Mutations in a minibinder against TsaE

The target is the tRNA threonylcarbamoyladenosine biosynthesis protein TsaE from Coriobacteriales.

Target sequence: MDGLTRTGEGRYASTSAEATQALGELLGALLGEGDLVILTGDLGAGKTQLTKGVARALGCTDDVTSPTFNIMAVHRGETLDLYHFDLYRLDNADQLGDAGVLDVAGVEGASLVEWGEAFADDLGDERLDVAISRAPVEGGAEPARTVEVRGAGVRGAELAAALDAAVAGSVG

Starting binder sequence: PPYERLSRAEREELKRLRGEQLARVEDKGAQRVVYRIFKAARRAIRAFELLKQYQGIPLSPEEIQRLLDRVNALVDEAHR

Folding the sequences together gives this model.
Amino acid sequence: MDGLTRTGEGRYASTSAEATQALGELLGALLGEGDLVILTGDLGAGKTQLTKGVARALGCTDDVTSPTFNIMAVHRGETLDLYHFDLYRLDNADQLGDAGVLDVAGVEGASLVEWGEAFADDLGDERLDVAISRAPVEGGAEPARTVEVRGAGVRGAELAAALDAAVAGSVG
Amino acid sequence: PPYERLSRAEREELKRLRGEQLARVEDKGAQRVVYRIFKAARRAIRAFELLKQYQGIPLSPEEIQRLLDRVNALVDEAHR
């Protein structure tokens, strides 16, 4: 897996958009109905690149861009639909209900939620938390990314362990 | 073995029961707890069966919170 390395349990480094998408592909292959993933990271950290990888693994053919304005986008997959959320513009938890997020997130298909960390308890106790951050750039190369993955609840722990095993098997 | 999963018919019934409870709850905070309850119950048949016993029963926000605790306990039990 070019550009993707395992730096510890649940910790990875990515040196390109393609490597971030490859991590997303490994994750997407593990997702099932009702799974919830919360993506944390600043603008441009790679949350949408990871989501593109997940969509590819699910057989989604639509373009994947963050639904910042519309809050939710649905991508039909071969066996599992991808629900992609961006909660950046929400100010409080009441707006989750008003926007229809709670009807779907963690219930229908697989959910990937950008900017959802402030609402994690309302979104679901069983989830995968994925944090992507930029590393300082030395020598002018494309910026590296650090990815930290933690599972919450039983299903979240299963996903985190399965992803870690998949990454370990891919980088060698 | 993995935790017990609801059938498609059971998941559809769970969504219907969720809608009925949401219609009885005006407090938005309590509504969010109802969503959490019904999401958790997808992972344990015993929790689904418990929620069927509450069909048609109005619940206060405090009772809804206690129901979440019971559902989570059943989910934890199912995953042991």
């Amino acid at each position: 897996m070019d550009g993707l390395t395992r730096t510890g349990e649940g910790r990875y480094a990515s040196t390109s958009a393609e490597a971030t998408q490859a991590l997303g592909e490994l994750l997407g292959a593990l997702l099932g109905e009702g799974d919830l993933v919360i993506l944390t990271g600043d603008l441009g950290a790679g949350k949408t690149q990871l989501t593109k990888g997940v969509a590819r693994a699910l057989g989604c053919t639509d373009d994947v861009t963050s639904p910042t304005f519309n809050i939710m986008a649905v991508h039909r997959g071969e066996t599992l639909d991808l629900y992609h959320f961006d909660l950046y513009r929400l100010d409080n938890a009441d707006q989750l209900g008003d926007a229809g997020v709670l009807d779907v997130a963690g219930v229908e298909g697989a959910s990937l939620v950008e900017w959802g960390e402030a609402f994690a308890d309302d979104l679901g106790d069983e989830r995968l938390d994925v944090a992507i951050s930029r590393a300082p750039v030395e020598g002018g190369a494309e910026p590296a990314r650090t990815v930290e993955v933690r599972g919450a609840g039983v299903r979240g722990a299963e996903l985190a362990a399965a992803l870690d095993a998949a990454v370990a098997g891919s980088v060698g | 073995p993995p935790y017990e999963r609801l059938s498609r018919a059971e998941r559809e019934e769970l969504k219907r029961l969720r809608g009925e409870q949401l219609a009885r709850v005006e407090d938005k905070g309590a509504q969010r707890v109802v969503y959490r309850i019904f999401k958790a119950a997808r992972r344990a048949i015993r929790a689904f069966e418990l929620l069927k016993q509450y069909q048609g029963i109005p619940l206060s926000p405090e009772e809804i919170q206690r129901l979440l605790d019971r559902v989570n306990a059943l989910v934890d039990e199912a995953h042991r």

All structures and binding outcomes here are computational estimates, and none has been measured.

The starting binder is the first baseline. Its Arg42, on helix 2, packs against the target's Val107 and hydrogen-bonds to that residue's backbone. What does Arg42Tyr do?

Prediction: Predicted binding is weaker, so the baseline stands. Tyrosine still lies against Val107 but makes no backbone hydrogen bond, which is probably a cost the ring cannot repay.

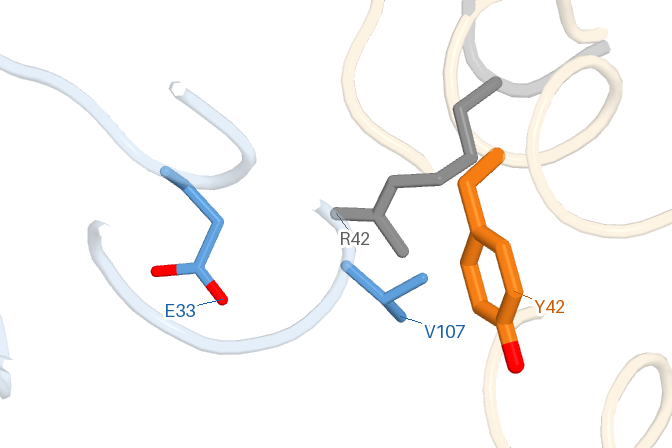
Arg42Tyr beside target Glu33 and Val107, with the old side chain in gray, the new one in orange and target residues in blue. Throughout, dashed lines are the polar contacts of just the one model drawn; a bond that most other predictions lack is treated as absent in the text.

Binder Lys39, also on helix 2, hydrogen-bonds to the backbones of target Ala105 and Leu123 and packs against Gly106 and Val107. How does Lys39His compare?

Prediction: Predicted affinity decreases, and lysine stays. Histidine only grazes Ala105, Val107 and Leu123. Shorter and mostly uncharged, it seems unable to stand in for an amino group that can reach two backbone carbonyls at once.

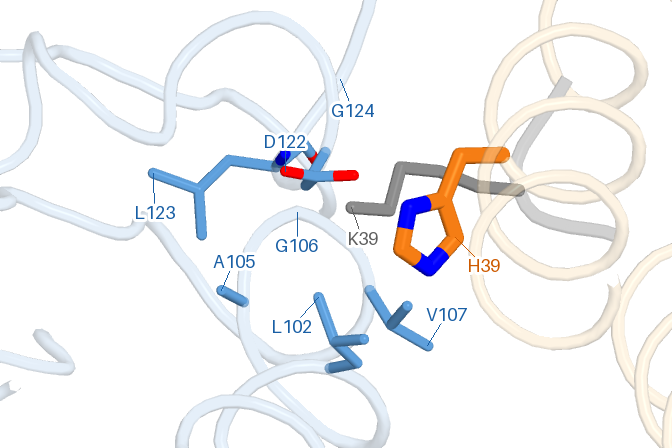
Lys39His with target Ala105, Gly106, Val107, Leu123 and their neighbors.

What if the same lysine, with its bonds to the Ala105 and Leu123 backbones, is changed by Lys39Asp?

Prediction: The mutant is far inferior by the score and is set aside. It has no reliably modelled placement on the target. Aspartate is short and cannot donate hydrogen bonds to carbonyls, and its negative charge is likely unwelcome on this acidic surface.

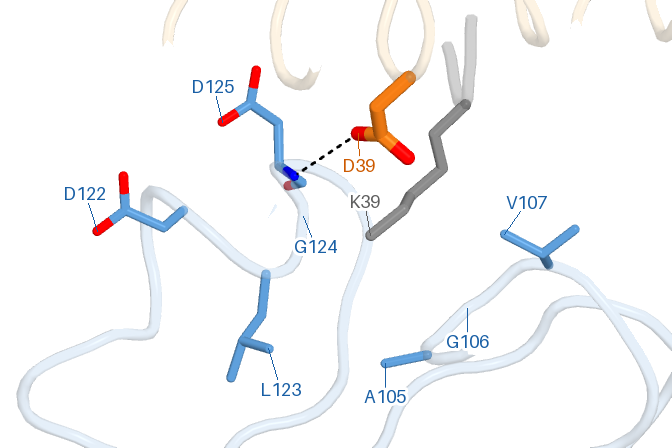
Lys39Asp near target Ala105 to Val107 and Asp122 to Asp125.

Binder Arg43, on helix 2, forms a salt bridge with target Asp35 and packs against Glu126 and Arg155. What follows from Arg43Glu?

Prediction: Predicted binding weakens, and the baseline is unchanged. The modelled complex is too uncertain to show new contacts. Glutamate may offer too little surface for packing, and it would put a negative charge near Asp35 and Glu126.

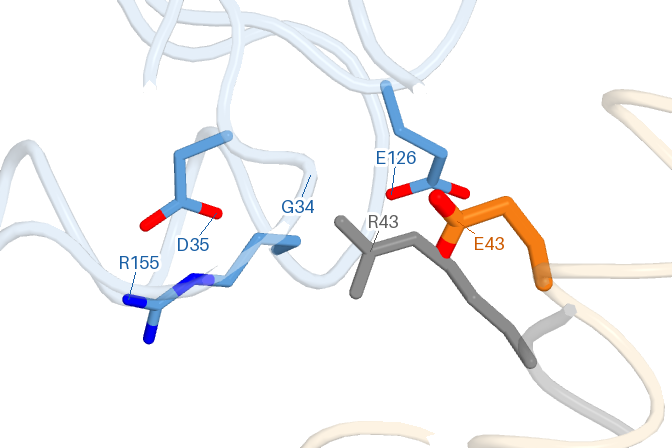
Arg43Glu with target Gly34, Asp35, Glu126 and Arg155.

Arg43Gln puts a neutral amide at that site among target Asp35, Glu126 and Arg155. How does this mutant fare?

Prediction: Predicted affinity decreases sharply, again without a dependable binding arrangement, so arginine remains. Since glutamine fares poorly too, charge repulsion cannot be the whole explanation at this position. Both replacements are smaller than arginine, which suggests that lost packing matters.

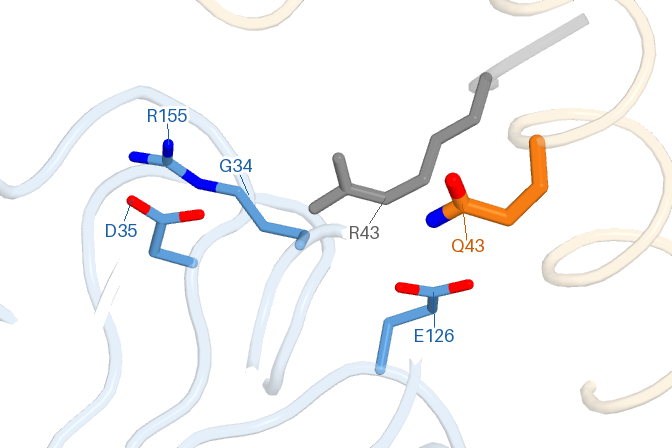
Arg43Gln with target Gly34, Asp35, Glu126 and Arg155.

Binder Arg32, on helix 2, makes salt bridges with target Asp94 and Asp122 while packing against Ala93, Leu102 and Asp122. What is the effect of Arg32His?

Prediction: Predicted binding is much weaker, and the mutation is dropped. Where the binder would sit is no longer clear. Histidine probably lacks both the reach and the steady positive charge needed to span the two aspartates.

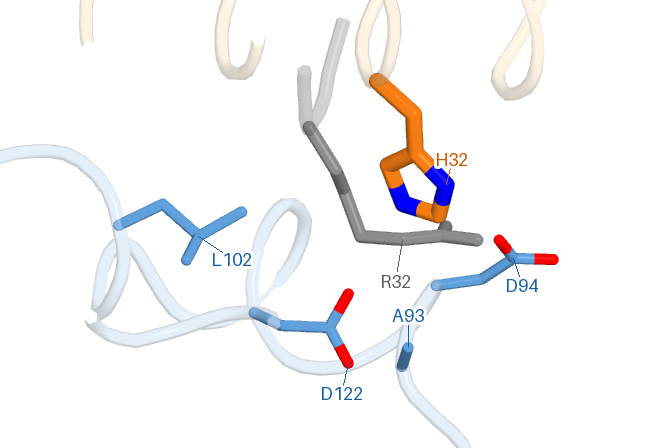
Arg32His with target Ala93, Asp94, Leu102 and Asp122.

Back at binder Arg42, which packs on target Val107 and bonds to its backbone, what does Arg42Gln do?

Prediction: By the score it is far inferior, with no trustworthy model of the complex, and the baseline holds. Glutamine can donate hydrogen bonds, so that ability alone appears insufficient. Arginine's length and charge may both count, while tyrosine at least preserves the packing.

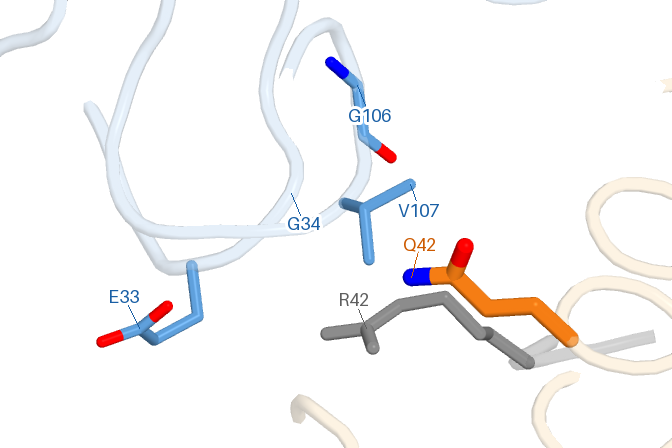
Arg42Gln with target Glu33, Gly34, Gly106 and Val107.

Arg43Tyr places an aromatic ring where the binder's arginine pairs with target Asp35 and rests on Glu126 and Arg155. What happens?

Prediction: Predicted affinity increases greatly, and this mutant becomes the baseline. Tyr43 gives up the salt bridge but keeps the packing on Glu126 and Arg155. Elsewhere in the binder, Tyr3 comes to rest on target Glu158, and Arg42 leaves Val107 to bond with the Gly106 backbone. Position 43 seems to need a broad packing surface more than a charge. A ring supplies one without placing a positive group beside Arg155, though the shifted contacts may also contribute.

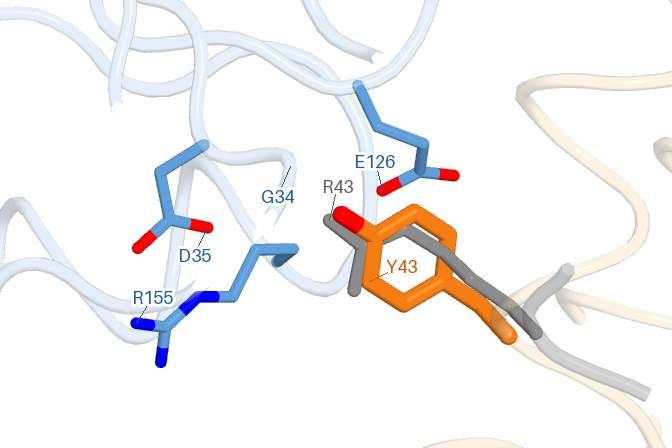
Arg43Tyr with target Gly34, Asp35, Glu126 and Arg155.

In the baseline carrying Tyr43, Ala40 on helix 2 has no consistent contact with the target. How does Ala40Leu compare?

Prediction: Predicted binding is weaker, so alanine is kept. Leucine does reach the target, packing against Asp125. A greasy side chain may be a poor neighbor for that carboxylate, which also forms a salt bridge with binder Arg36. An added contact need not be a favorable one.

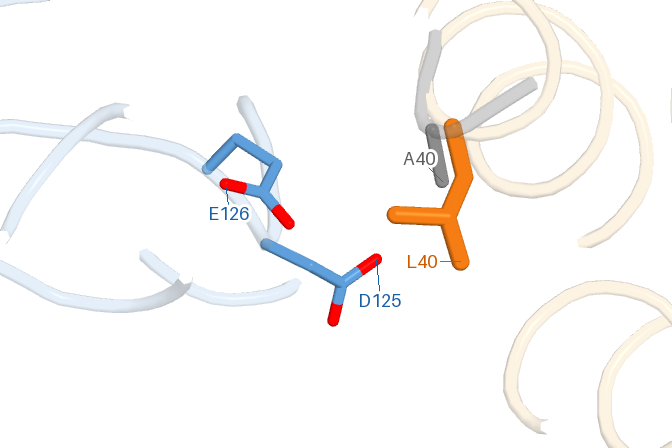
Ala40Leu with target Asp125 and Glu126.

Binder Leu68, on helix 4, only brushes target Asp125. What comes of Leu68Tyr?

Prediction: Predicted affinity is essentially unchanged, and the mutation is not carried forward. Tyrosine packs against Asp125 and hydrogen-bonds to it, yet these contacts bring no clear gain. The new bond may simply replace one the aspartate would make with water.

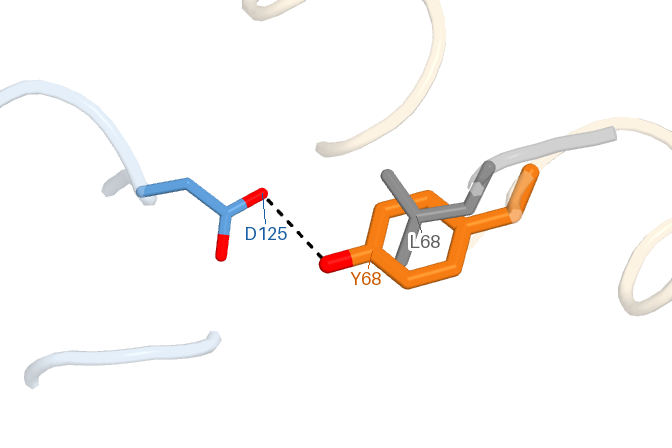
Leu68Tyr with target Asp125.

Tyr3, in the binder's N-terminal loop, packs against target Val154 and Glu158 in the current baseline. What does Tyr3Ile do?

Prediction: The mutant is far superior by the score and becomes the baseline, now carrying Tyr3Ile+Arg43Tyr. Ile3 packs against Arg155 as well as Val154 and Glu158. Binder Tyr43 also gains contact with Val154, while Lys39 loses its packing on Val107. The compact, branched side chain probably fits this target helix more snugly than the ring, letting a hydrophobic cluster close around Val154.

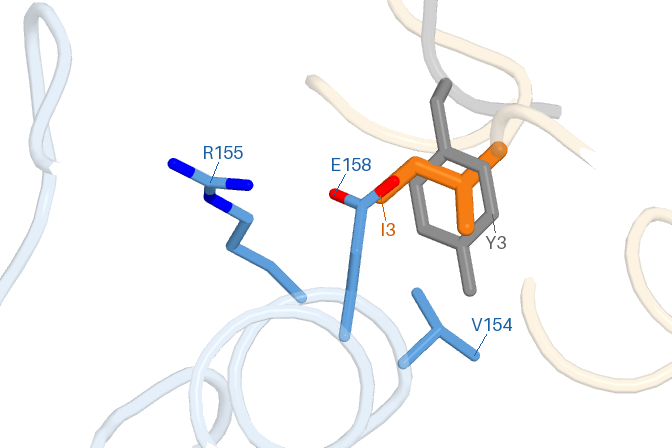
Tyr3Ile with target Val154, Arg155 and Glu158.

In this baseline, binder Arg32 still bridges target Asp94 and Asp122 and lies against Ala93 and Leu102. What is the result of Arg32Asn?

Prediction: Predicted binding is far weaker, and arginine stays. Asparagine makes only glancing contact with Ala93, Leu102 and Asp122, and both salt bridges disappear. Binder Tyr43 also loses touch with Val154. As with histidine, a shorter side chain without a firm positive charge appears unable to anchor this end of helix 2.

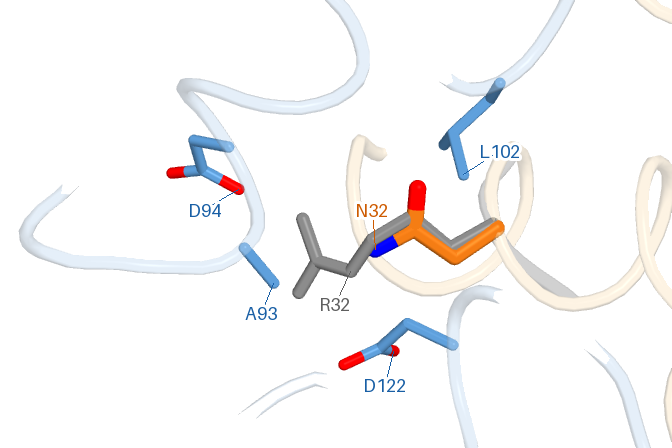
Arg32Asn with target Ala93, Asp94, Leu102 and Asp122.

Binder Ile3 sits against target Val154, Arg155 and Glu158. How does Ile3Ser fare?

Prediction: There is a large decrease in predicted affinity, so isoleucine is retained. Serine makes no lasting contact with the target. The binder's Tyr43 and Val75 both lose their packing on Val154, although Lys39 regains Val107. A small polar residue probably leaves too little nonpolar surface to hold the cluster together.

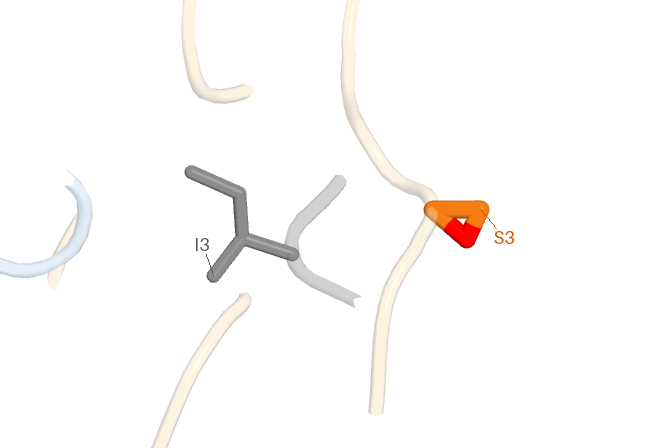
Ile3Ser, with the old binder laid onto the new pose and no target residue close enough to be drawn.

Binder Lys39 continues to hydrogen-bond to the backbones of target Ala105 and Leu123. What does Lys39Val do?

Prediction: It is far inferior by the score and is not kept. No convincing bound arrangement emerges. Valine's side chain is short and cannot form hydrogen bonds, so together with histidine and aspartate it points to a need for lysine's long reach and charged tip.

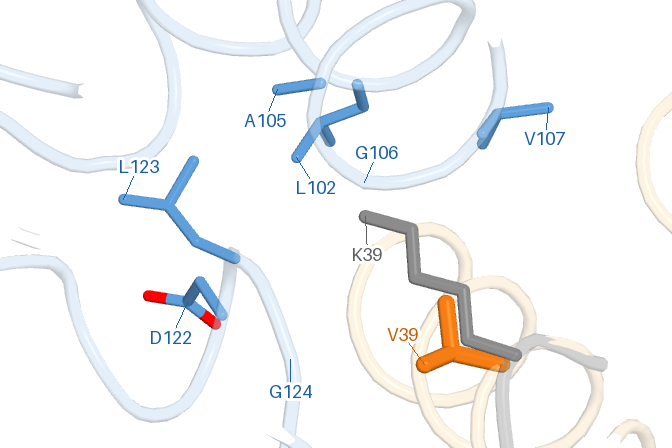
Lys39Val laid onto the earlier design's pose, with target Ala105, Gly106, Val107, Leu123 and their neighbors.

Arg5, in the binder's N-terminal loop, forms a salt bridge with target Glu158 but also lies near the like charge of Arg155. What follows from Arg5Asp?

Prediction: Predicted binding becomes much weaker, and the baseline stands. Asp5 loses the salt bridge and only skims target Glu33 and Gly34. Binder Ile3 comes away from Val154 and Arg155, and Arg42 loses its bond to Gly106. New contacts from binder Lys15, Arg18 and Lys39 do not compensate. The pairing with Glu158 likely helps position the loop, outweighing any repulsion from Arg155.

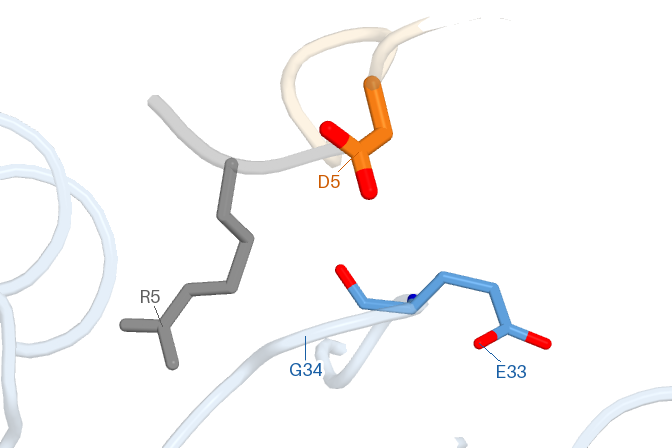
Arg5Asp, with the old binder laid onto the new pose, near target Glu33 and Gly34.

With Ile3 and Tyr43 in place, binder Arg32 pairs with target Asp94 and Asp122 and packs on Ala93 and Leu102. How does Arg32His fare in this background?

Prediction: Once more, predicted affinity decreases steeply and the binder's placement is uncertain, so the mutation is discarded. The gains around Val154 apparently cannot make up for losing the arginine between the two aspartates.

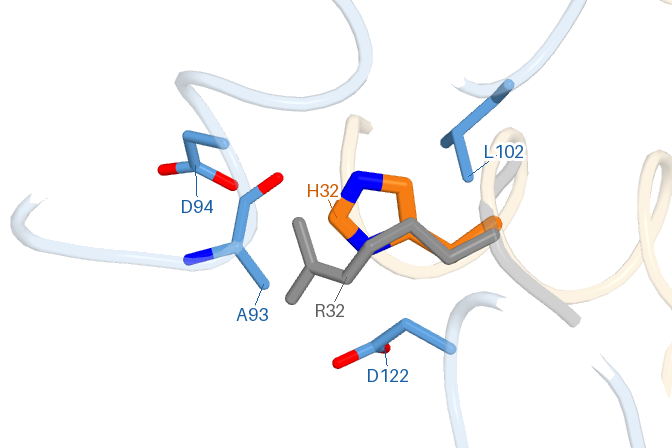
Arg32His in the Tyr3Ile+Arg43Tyr background, with target Ala93, Asp94, Leu102 and Asp122.

The best design overall is Tyr3Ile+Arg43Tyr. Its predicted binding is far stronger than that of the starting binder, and its interface is modelled with confidence.

Final binder sequence: PPIERLSRAEREELKRLRGEQLARVEDKGAQRVVYRIFKAARYAIRAFELLKQYQGIPLSPEEIQRLLDRVNALVDEAHR

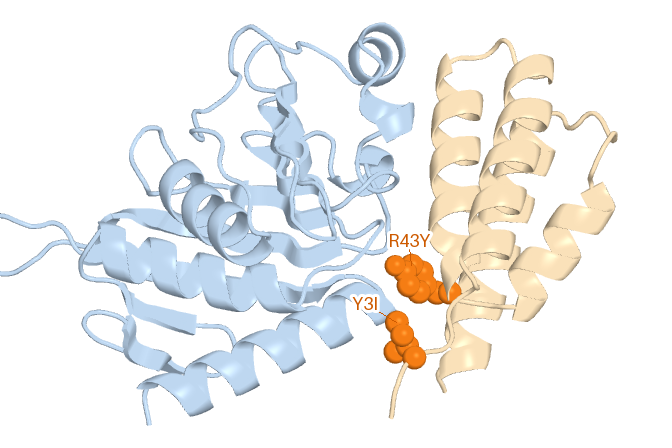
The whole final complex, with the target in pale blue, the binder in pale orange and the side chains that differ from the start as orange spheres.

Against this target, the predictions favor long, positively charged side chains facing the acidic residues and exposed backbone. Binder Arg32 spans target Asp94 and Asp122, Lys39 bonds to the backbones of Ala105 and Leu123, and Arg42 bonds to those of Gly34 and Gly106. Every replacement tried at these three positions weakens predicted binding. The binder's Lys15, Arg18, Lys28 and Arg36 pair with target Glu108, Asp103, Asp98 and Asp125, respectively, and its Tyr35 contacts Leu102 and Asp103, but none of these is tested by mutation.

Around target Val154 and Arg155, the predictions favor close packing, with a branched hydrophobic residue at binder position 3 and an aromatic ring at 43. Binder Val75 and His79 complete the cluster, and Arg5 pairs with target Glu158 alongside it.

The predictions disfavor shorter or uncharged side chains at binder positions 32, 39 and 42, aspartate at 5, serine at 3, and glutamate or glutamine at 43. Extra contact with target Asp125 brings no predicted benefit, since leucine at binder position 40 is a loss and tyrosine at 68 makes little difference.